# Side-chain variants of a nanobody against a cold-shock protein

The starting design is a nanobody of 119 residues that lies against the strands and neighbouring loops of a cold-shock protein from Alphaproteobacteria. All structures and outcomes described here come from computation, and none reflects a measured affinity.

Target sequence: MAEVIHCIITSSLEGKGAFGVRKDTDENCYFPVSVAEALDIEAFEEVEAIVVRNDRADPAWRAIKARRVERT

Starting design: EVQLVESGGGLVQAGGSLRLSCAASGFTFSDYAMGWYRQAPGKQRVVVASIRKNGITNYPDSVKGRFTISRDNAKNTVYLQMNSLKPEDTAVYYCAKAAKFSPNGSNHWGQGTQVTVSS

The predicted pose of the binder on its target:
Amino acid sequence: MAEVIHCIITSSLEGKGAFGVRKDTDENCYFPVSVAEALDIEAFEEVEAIVVRNDRADPAWRAIKARRVERT
Amino acid sequence: EVQLVESGGGLVQAGGSLRLSCAASGFTFSDYAMGWYRQAPGKQRVVVASIRKNGITNYPDSVKGRFTISRDNAKNTVYLQMNSLKPEDTAVYYCAKAAKFSPNGSNHWGQGTQVTVSS
């Protein structure tokens, strides 16, 4: 089941994607390369994401689409 | 062991300025993005500044133009210059380090430093 949530990015690595934490649950979320590199996201940035549950893998959630919640 | 030690907080009149410092140790400082959170009583912790390892900064609208984050990689130190302070800036301010790239990481932060802005 997909959910729309906000995450704070905790780490990113070029070619590997990013990880973040759901603001509402503190659970970890993976942002695949295709999602993360399109946004050029980095730690401390907030994103709005569509997430699905990862099956048995860590972290609990995986983003399938995301956008930056920007303030300039 | 990762350590982040904040300093520079205190009591200041509205319209005044403070400069916070964060001494970092226990990791390769230049490899990580750094940031500042704040938390006021009864409110959620929020990011008020971030700086990438390449020097790019980001701020929410509430502090943009008033707060400036900077880093000195030679001194393993991150700073927050706070100008034009308002009573709503009253909070505990935490220095934060980006996580290692891992599925179970979370940002690391220090003990915090109290900033109180009086009218």
């Amino acid at each position: 089941m997909a959910e729309v949530i906000h995450c704070i990015i905790t780490s990113s690595l070029e070619g590997k994607g990013a990880f973040g934490v759901r603001k509402d649950t503190d659970e970890n979320c993976y942002f695949p390369v295709s999602v993360a590199e399109a946004l050029d996201i980095e730690a401390f940035e907030e994103v709005e994401a569509i997430v699905v549950r990862n099956d048995r893998a860590d972290p609990a959630w995986r983003a399938i689409k995301a956008r930056r919640v920007e303030r300039t | 062991e990762v350590q982040l030690v904040e300093s520079g907080g205190g009591l200041v009149q509205a319209g005044g300025s403070l400069r916070l410092s964060c001494a970092a140790s226990g990791f390769t400082f230049s490899d990580y993005a750094m940031g500042w959170y704040r938390q006021a009583p009864g409110k959620q912790r929020v990011v008020v500044a971030s700086i990438r390892k390449n020097g790019i900064t980001n701020y929410p609208d509430s502090v943009k133009g008033r707060f400036t984050i900077s880093r000195d990689n030679a001194k393993n130190t991150v700073y927050l210059q706070m100008n034009s302070l308002k009573p709503e800036d009253t909070a505990v301010y935490y220095c934060a380090k980006a996580a290692k790239f891992s599925p179970n990481g979370s940002n690391h932060w220090g003990q915090g430093t109290q900033v109180t802005v009086s009218s």

Residues are numbered sequentially along each chain, without an antibody numbering scheme. The binder's Y37, S50, A96, A98 and N107 gather around target F44. In the binder's CDR3 loop, A99 pairs its backbone with that of target T10, F101 lies across target S11 to L13 and K16 to F19, and P103 rests against target F19, D58 and P59. From CDR2, binder R52 forms salt bridges with target D40 and E45. Each variant is made from the running best, initially this design, and compared with it.

1. N58E places an acid in CDR2, where the binder's asparagine only grazes target E45. By the model, the variant is less likely to bind, and the swap is dropped. No reliable pose emerges, so the new contacts are unknown. Repulsion is a plausible cause, since the swap would bring a negative charge close to a target glutamate.

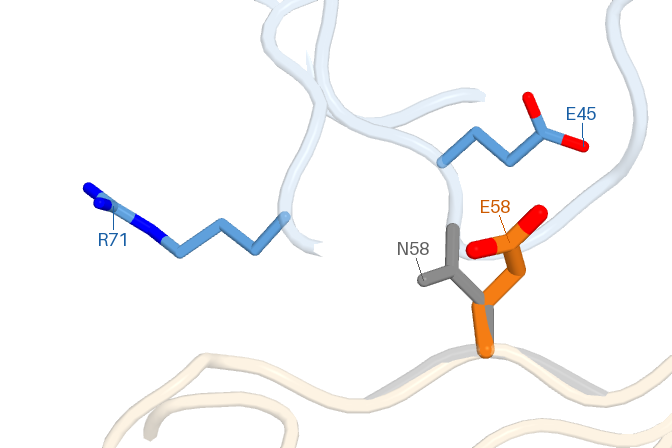
N58E laid onto the earlier design's pose near target E45 and R71, with the old side chain in gray, the new one in orange and target residues in blue. These views use one predicted model apiece and draw its polar contacts as dashes; a bond that most other predictions lack is treated as absent in the text.

2. F101S removes the CDR3 ring that covers target S11, S12, L13 and K16 through F19. The modelled likelihood of binding stays about the same, and F101 is retained. Serine makes no consistent contact with the target, and the binder takes a different pose. That rearrangement may compensate for the lost packing, so the result says little about the ring's value in the original pose.

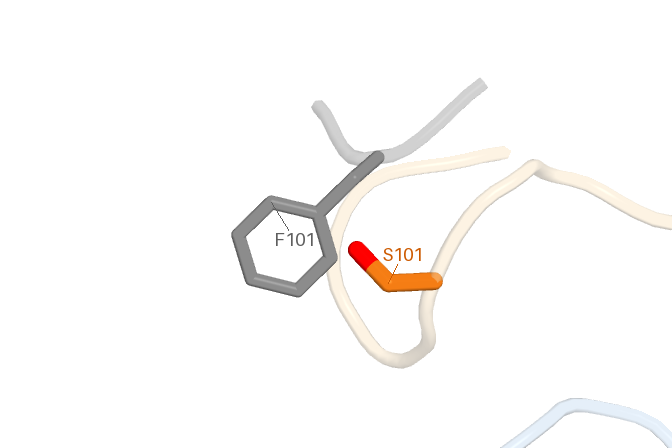
F101S, with the old binder laid onto the new pose and no target residue near enough to draw.

3. N58R puts a long, positive side chain in place of the asparagine that brushes target E45. The model finds this variant far more likely to bind, and it becomes the running best. The arginine forms salt bridges with target D40, E42 and E45 and a hydrogen bond to the D40 backbone. Binder R52 shifts its salt bridge from target E45 to E42, while binder Y37 and N107 gain hydrogen bonds to the backbones of target F44 and I9, respectively. Matching the acidic patch probably outweighs the new arginine's proximity to the like charge of target R68.

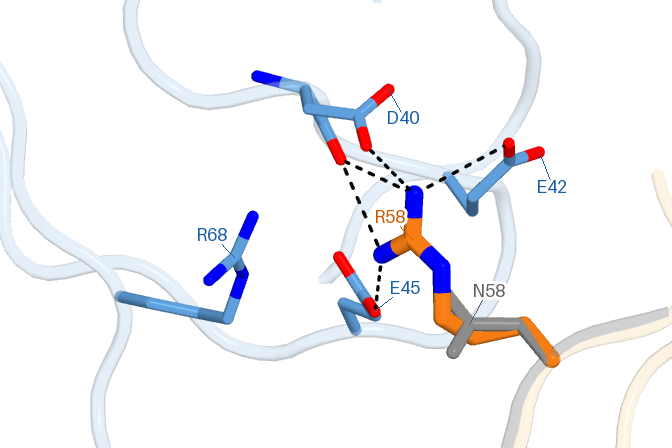
N58R with target D40, E42, E45 and R68, the old binder laid onto the new pose.

4. R58Y exchanges that arginine, with its salt bridges to target D40, E42 and E45, for a neutral aromatic residue. Binding becomes far less likely in the model, so R58 stays. Tyrosine instead hydrogen-bonds to target E70 and leans on T72, and a hydrogen bond that the running best makes from binder Q44 to target K23 disappears. Contacts with the target's tail appear to be a poor substitute for charge pairing.

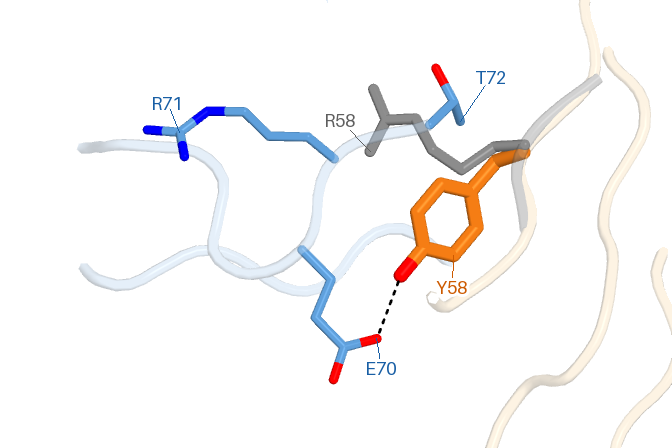
R58Y with target E70, R71 and T72, the old binder laid onto the new pose.

5. R58W sets a larger ring where the arginine engages the target's acidic patch. The variant is predicted to be far less likely to bind and is discarded. Tryptophan lies against target E45, E46 and R71, but the salt bridges are gone, along with the binder's hydrogen bonds from Q44, K100 and G105 to target K23, S11 and N28. Together, the swaps at this position suggest that positive charge matters more than bulk.

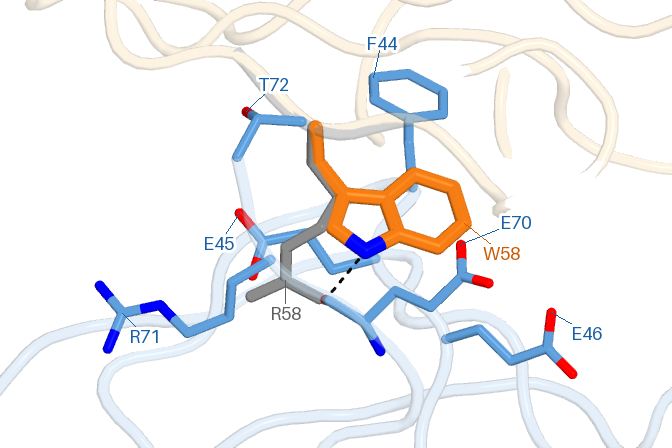
R58W with target residues including E45, E46 and R71, the old binder laid onto the new pose.

6. P103V replaces the CDR3 proline, which in the running best sits against target F19, D58 and P59 and hydrogen-bonds through its backbone to target N28. By the model, the result is far less likely to bind, and proline is kept. Valine preserves the packing partners but loses the bond to N28. Binder Y37, Q44 and K100 also lose hydrogen bonds, although some new packing appears elsewhere. Proline's constrained backbone may hold the loop in a shape that valine supports less well.

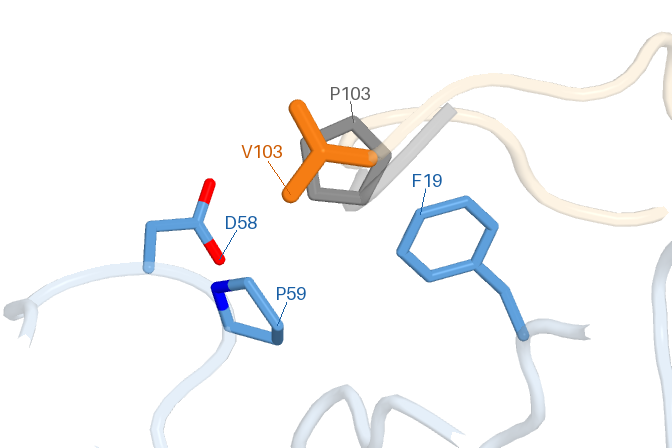
P103V beside target F19, D58 and P59.

7. S106R lengthens a CDR3 residue that has only marginal contact with target T10. This variant is more likely to bind, according to the model, and the running best now carries N58R+S106R. The new arginine lies along target V21 and hydrogen-bonds to target N28 and the backbone of D26. No salt bridge appears, so the benefit probably comes from reach and from the hydrogen-bond donors at the side chain's tip.

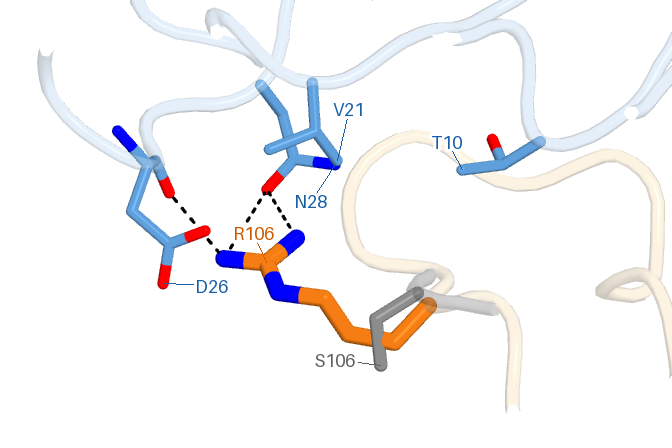
S106R with target T10, V21, D26 and N28.

8. N104T introduces a small, branched side chain where the binder's asparagine now just skims target N28. The model rates binding as about equally likely, leaving the running best unchanged. Threonine makes only glancing contact with target N28 and D58. One lightly engaged polar residue seems simply to have replaced another.

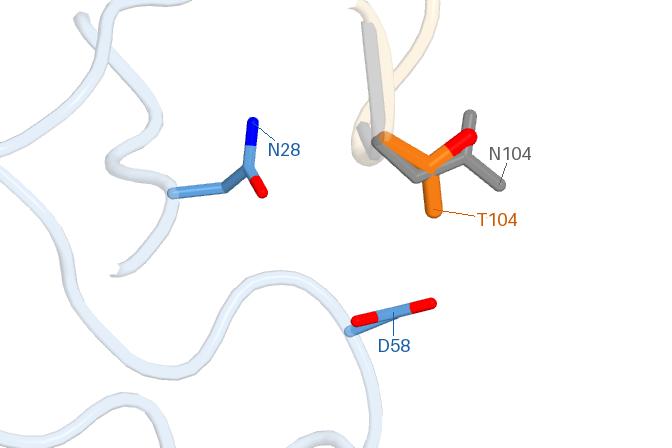
N104T near target N28 and D58.

9. N104Y gives the same position, loosely adjacent to target N28, an aromatic ring. The predicted chance of binding hardly moves, and N104 remains. Tyrosine both rests on target D58 and hydrogen-bonds to it. These added contacts bring no evident advantage, perhaps because they only repay the cost of displacing water from the aspartate.

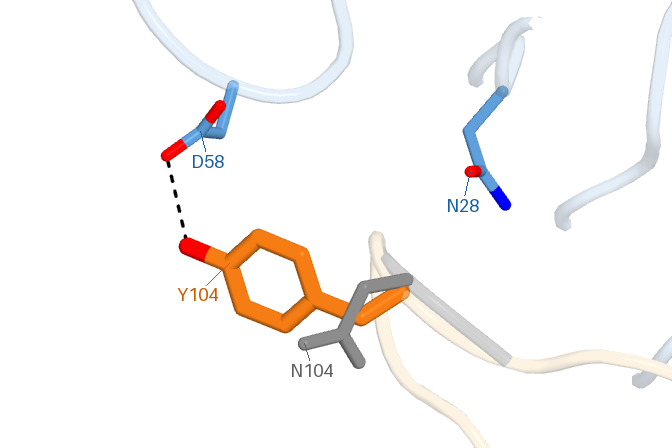
N104Y near target N28 and D58.

10. R106G strips away the side chain that reaches target V21, D26 and N28. In the model this makes the design far less likely to bind, so R106 is retained. Glycine has no lasting target contact, and binder Y37 and Q44 lose their hydrogen bonds to target F44 and K23. A new salt bridge from binder R45 to target D26 does not make up the difference. The missing arginine contacts are the likely cause, possibly compounded by a more flexible loop.

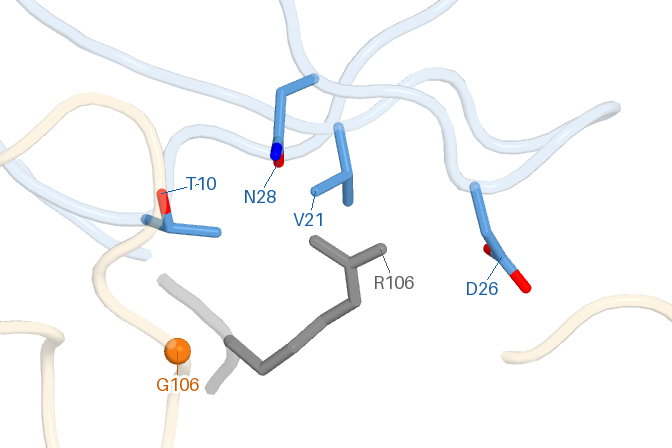
R106G with target T10, V21, D26 and N28.

11. A99N enlarges the CDR3 alanine that nestles against target T10 and shares a backbone hydrogen bond with it. The variant comes out far less likely to bind by the model and is set aside. Asparagine keeps both interactions, so the local contacts do not explain the result. Farther away, binder Y37 and Q44 lose their hydrogen bonds to target F44 and K23, which may mean that the larger residue changes how the binder is seated.

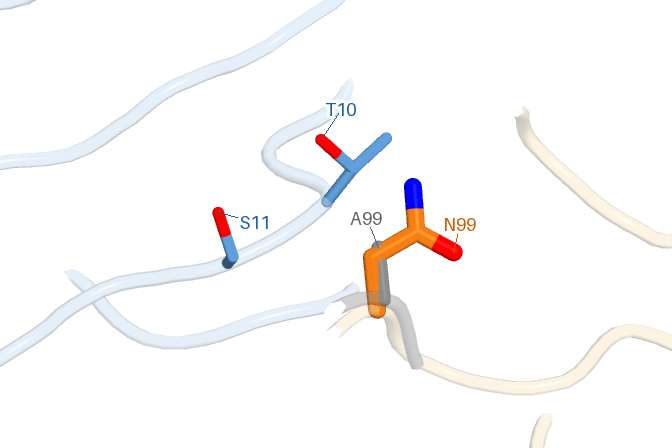
A99N beside target T10 and S11.

12. K100S shortens a CDR3 lysine whose contact is a backbone hydrogen bond to target S11. Binding is about as likely as before in the model, and the running best keeps K100. Serine makes the same bond, while binder D61 comes near the like charge of target E70. Because the contact belongs to the main chain, the lysine side chain probably contributes little.

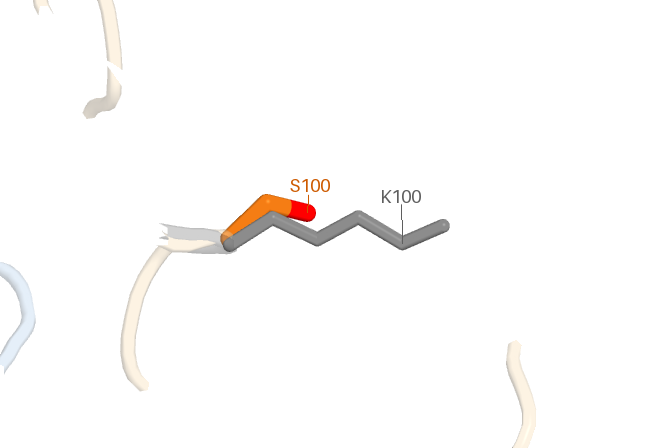
K100S, with no target residue near enough to draw.

13. G105R adds a long, charged side chain to the CDR3 glycine whose backbone hydrogen-bonds to target N28. The model judges the variant less likely to bind, and glycine stays. Arginine merely grazes target T10, and the bond to N28 is lost, as is that from binder K100 to target S11, though binder R52 and D61 gain hydrogen bonds elsewhere. Glycine may permit a turn or close approach that arginine cannot reproduce.

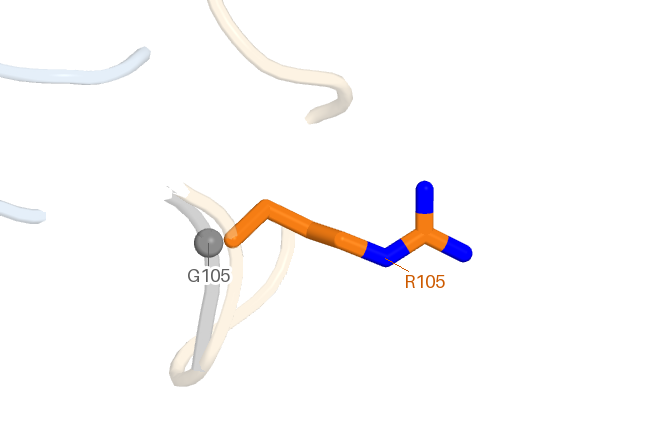
G105R, shown without target residues because none lies close enough.

14. P103Q substitutes a flexible, polar residue for the proline that contacts target F19, N28, D58 and P59. Predicted binding is far less likely, and the swap is not carried forward. Glutamine retains the F19 packing and the backbone bond to N28 but no longer sits against D58 or P59. Binder G105 and Q44 also lose their bonds to target N28 and K23. Both the compact shape and the rigidity of proline could be important here.

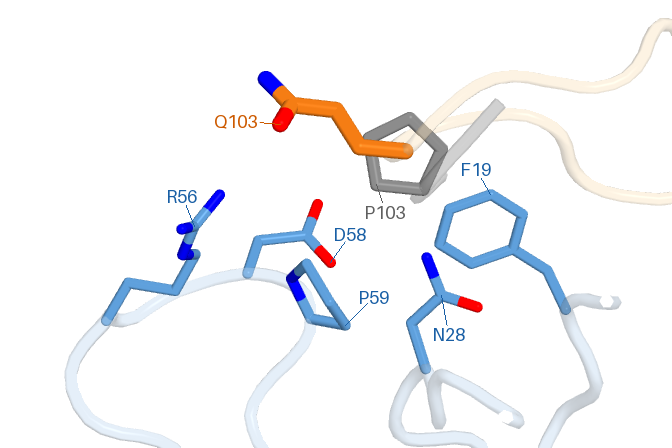
P103Q with target F19, N28, R56, D58 and P59.

15. P103V is now made with R106 present, again replacing the proline that rests on target F19, D58 and P59 and bonds to N28. This variant is less likely to bind by the model, though the drop is smaller than in variant 6, and P103 is kept. Valine holds all of those contacts this time, while binder G105 loses its hydrogen bond to target N28 and binder N104 gains one. A penalty despite the same partners points again to loop geometry.

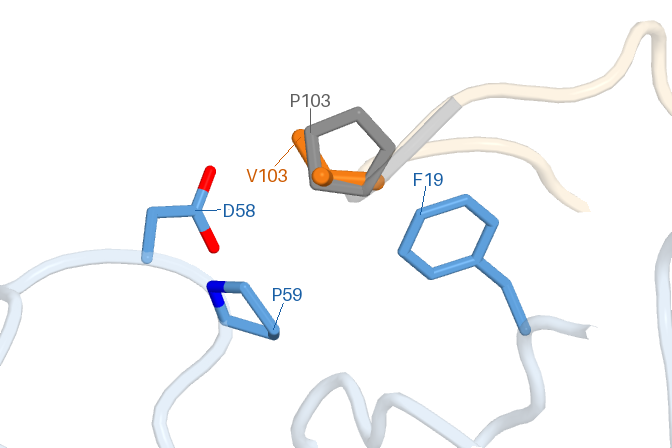
P103V with target F19, D58 and P59.

16. R52K changes the kind of positive group at a CDR2 position that forms a salt bridge with target E42. The model sees essentially no change in the likelihood of binding, so R52 remains. Lysine keeps the salt bridge and also lies against E42. Either basic residue appears adequate, although no neutral swap tests whether the charge itself is needed.

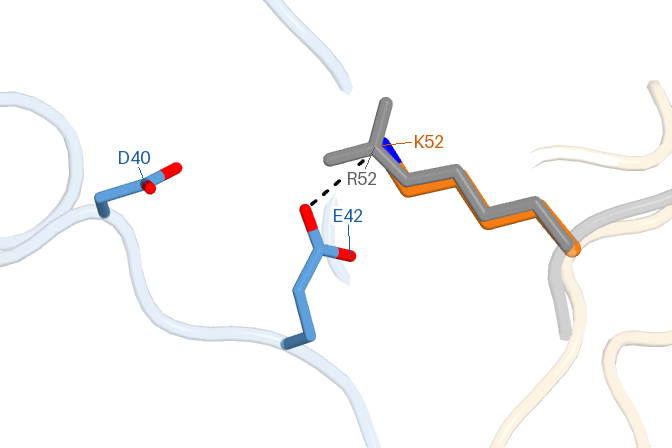
R52K near target D40 and E42.

17. N107W brings a bulky ring to the CDR3 residue that touches target T10 and F44 and hydrogen-bonds to the backbone of I9. The design is computed to be less likely to bind, and asparagine is retained. Tryptophan keeps these contacts and adds target I8, but binder Y37 loses both its packing and its hydrogen bond with target F44. The ring plausibly gains its extra contact by disturbing the fit around F44.

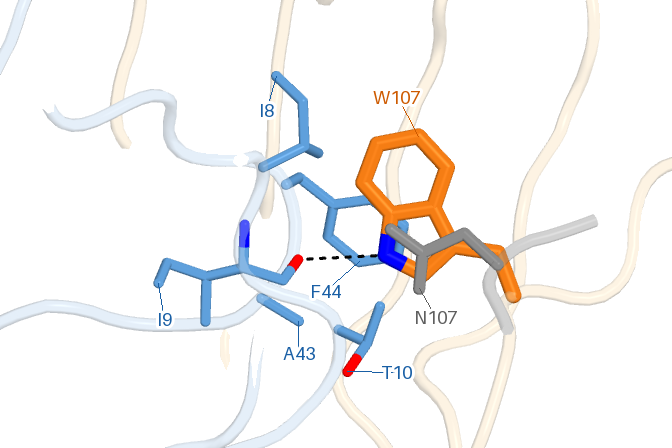
N107W with target I8, I9, T10, A43 and F44.

18. G35V adds a branched hydrophobic side chain in CDR1, where the binder's glycine scarcely meets target F44. By the model, binding is far less likely, and the running best is unchanged. The prediction gives no dependable pose from which to read contacts. One possibility is that valine occupies space that the target's ring needs.

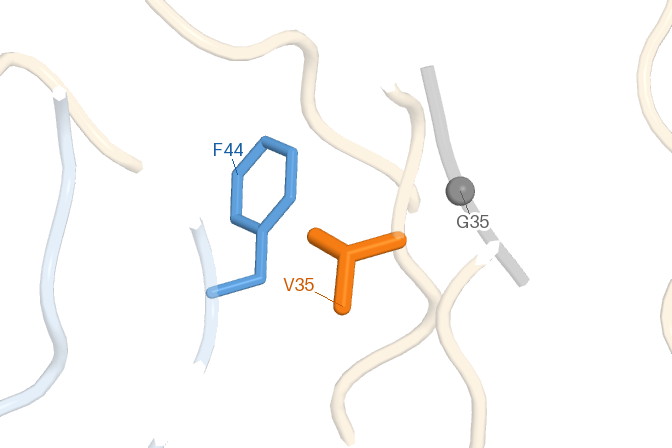
G35V beside target F44.

19. G35Y places an aromatic residue at that same glycine, on the margin of target F44. The model rates this variant far less likely to bind, and G35 stays. Tyrosine does lie against target A43 and F44, but binder Y37 loses its hydrogen bond to F44, binder V47 loses its packing there, and binder Q44 no longer bonds to target K23. Both swaps at this position suggest that glycine leaves room for F44 to settle among the surrounding binder residues.

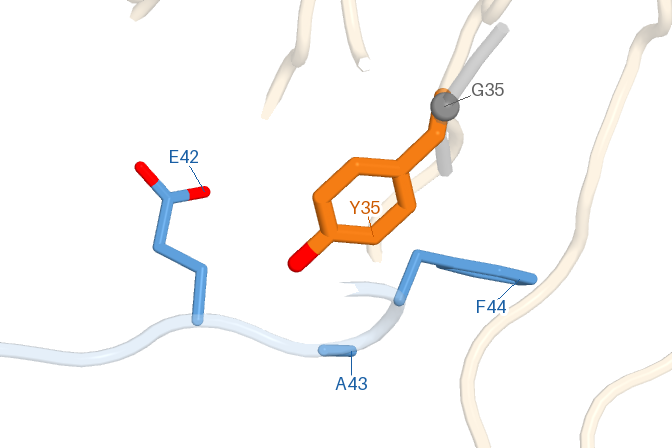
G35Y with target E42, A43 and F44.

The best design overall is variant 7, which carries N58R+S106R. By the model it is far more likely to bind than the starting design, and its interface is predicted with moderate confidence.

Final design: EVQLVESGGGLVQAGGSLRLSCAASGFTFSDYAMGWYRQAPGKQRVVVASIRKNGITRYPDSVKGRFTISRDNAKNTVYLQMNSLKPEDTAVYYCAKAAKFSPNGRNHWGQGTQVTVSS

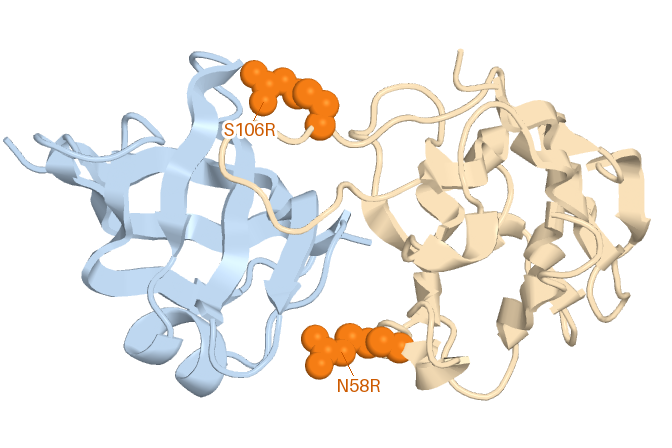
The whole final complex, with the target in pale blue, the binder in pale orange and the side chains that differ from the start as orange spheres.

Against this target, the predictions favor a binder that meets the acidic patch of D40, E42 and E45 with positive charge. Arginine at binder position 58 does this best among the residues tried, with either arginine or lysine at position 52. They also favor arginine at binder position 106, where a long hydrogen-bond donor can reach target V21, D26 and N28. Target F44 sits among binder Y37, V47, S50, A96, A98 and N107, an arrangement that fares best with glycine at position 35 and asparagine at 107. Along CDR3, the preferred residues are alanine at 99 against target T10, proline at 103 against target F19, D58 and P59, and glycine at 105 beside target N28.

Binder positions 100 and 104 tolerate the swaps tried, as does 101, though with a change of pose. The predictions disfavor an acid or an aromatic ring at binder position 58, added bulk at 35, 99, 105 or 107, and the loss of P103 or R106. On this surface, a larger side chain is expected to help where it finds complementary partners without displacing the contacts around it.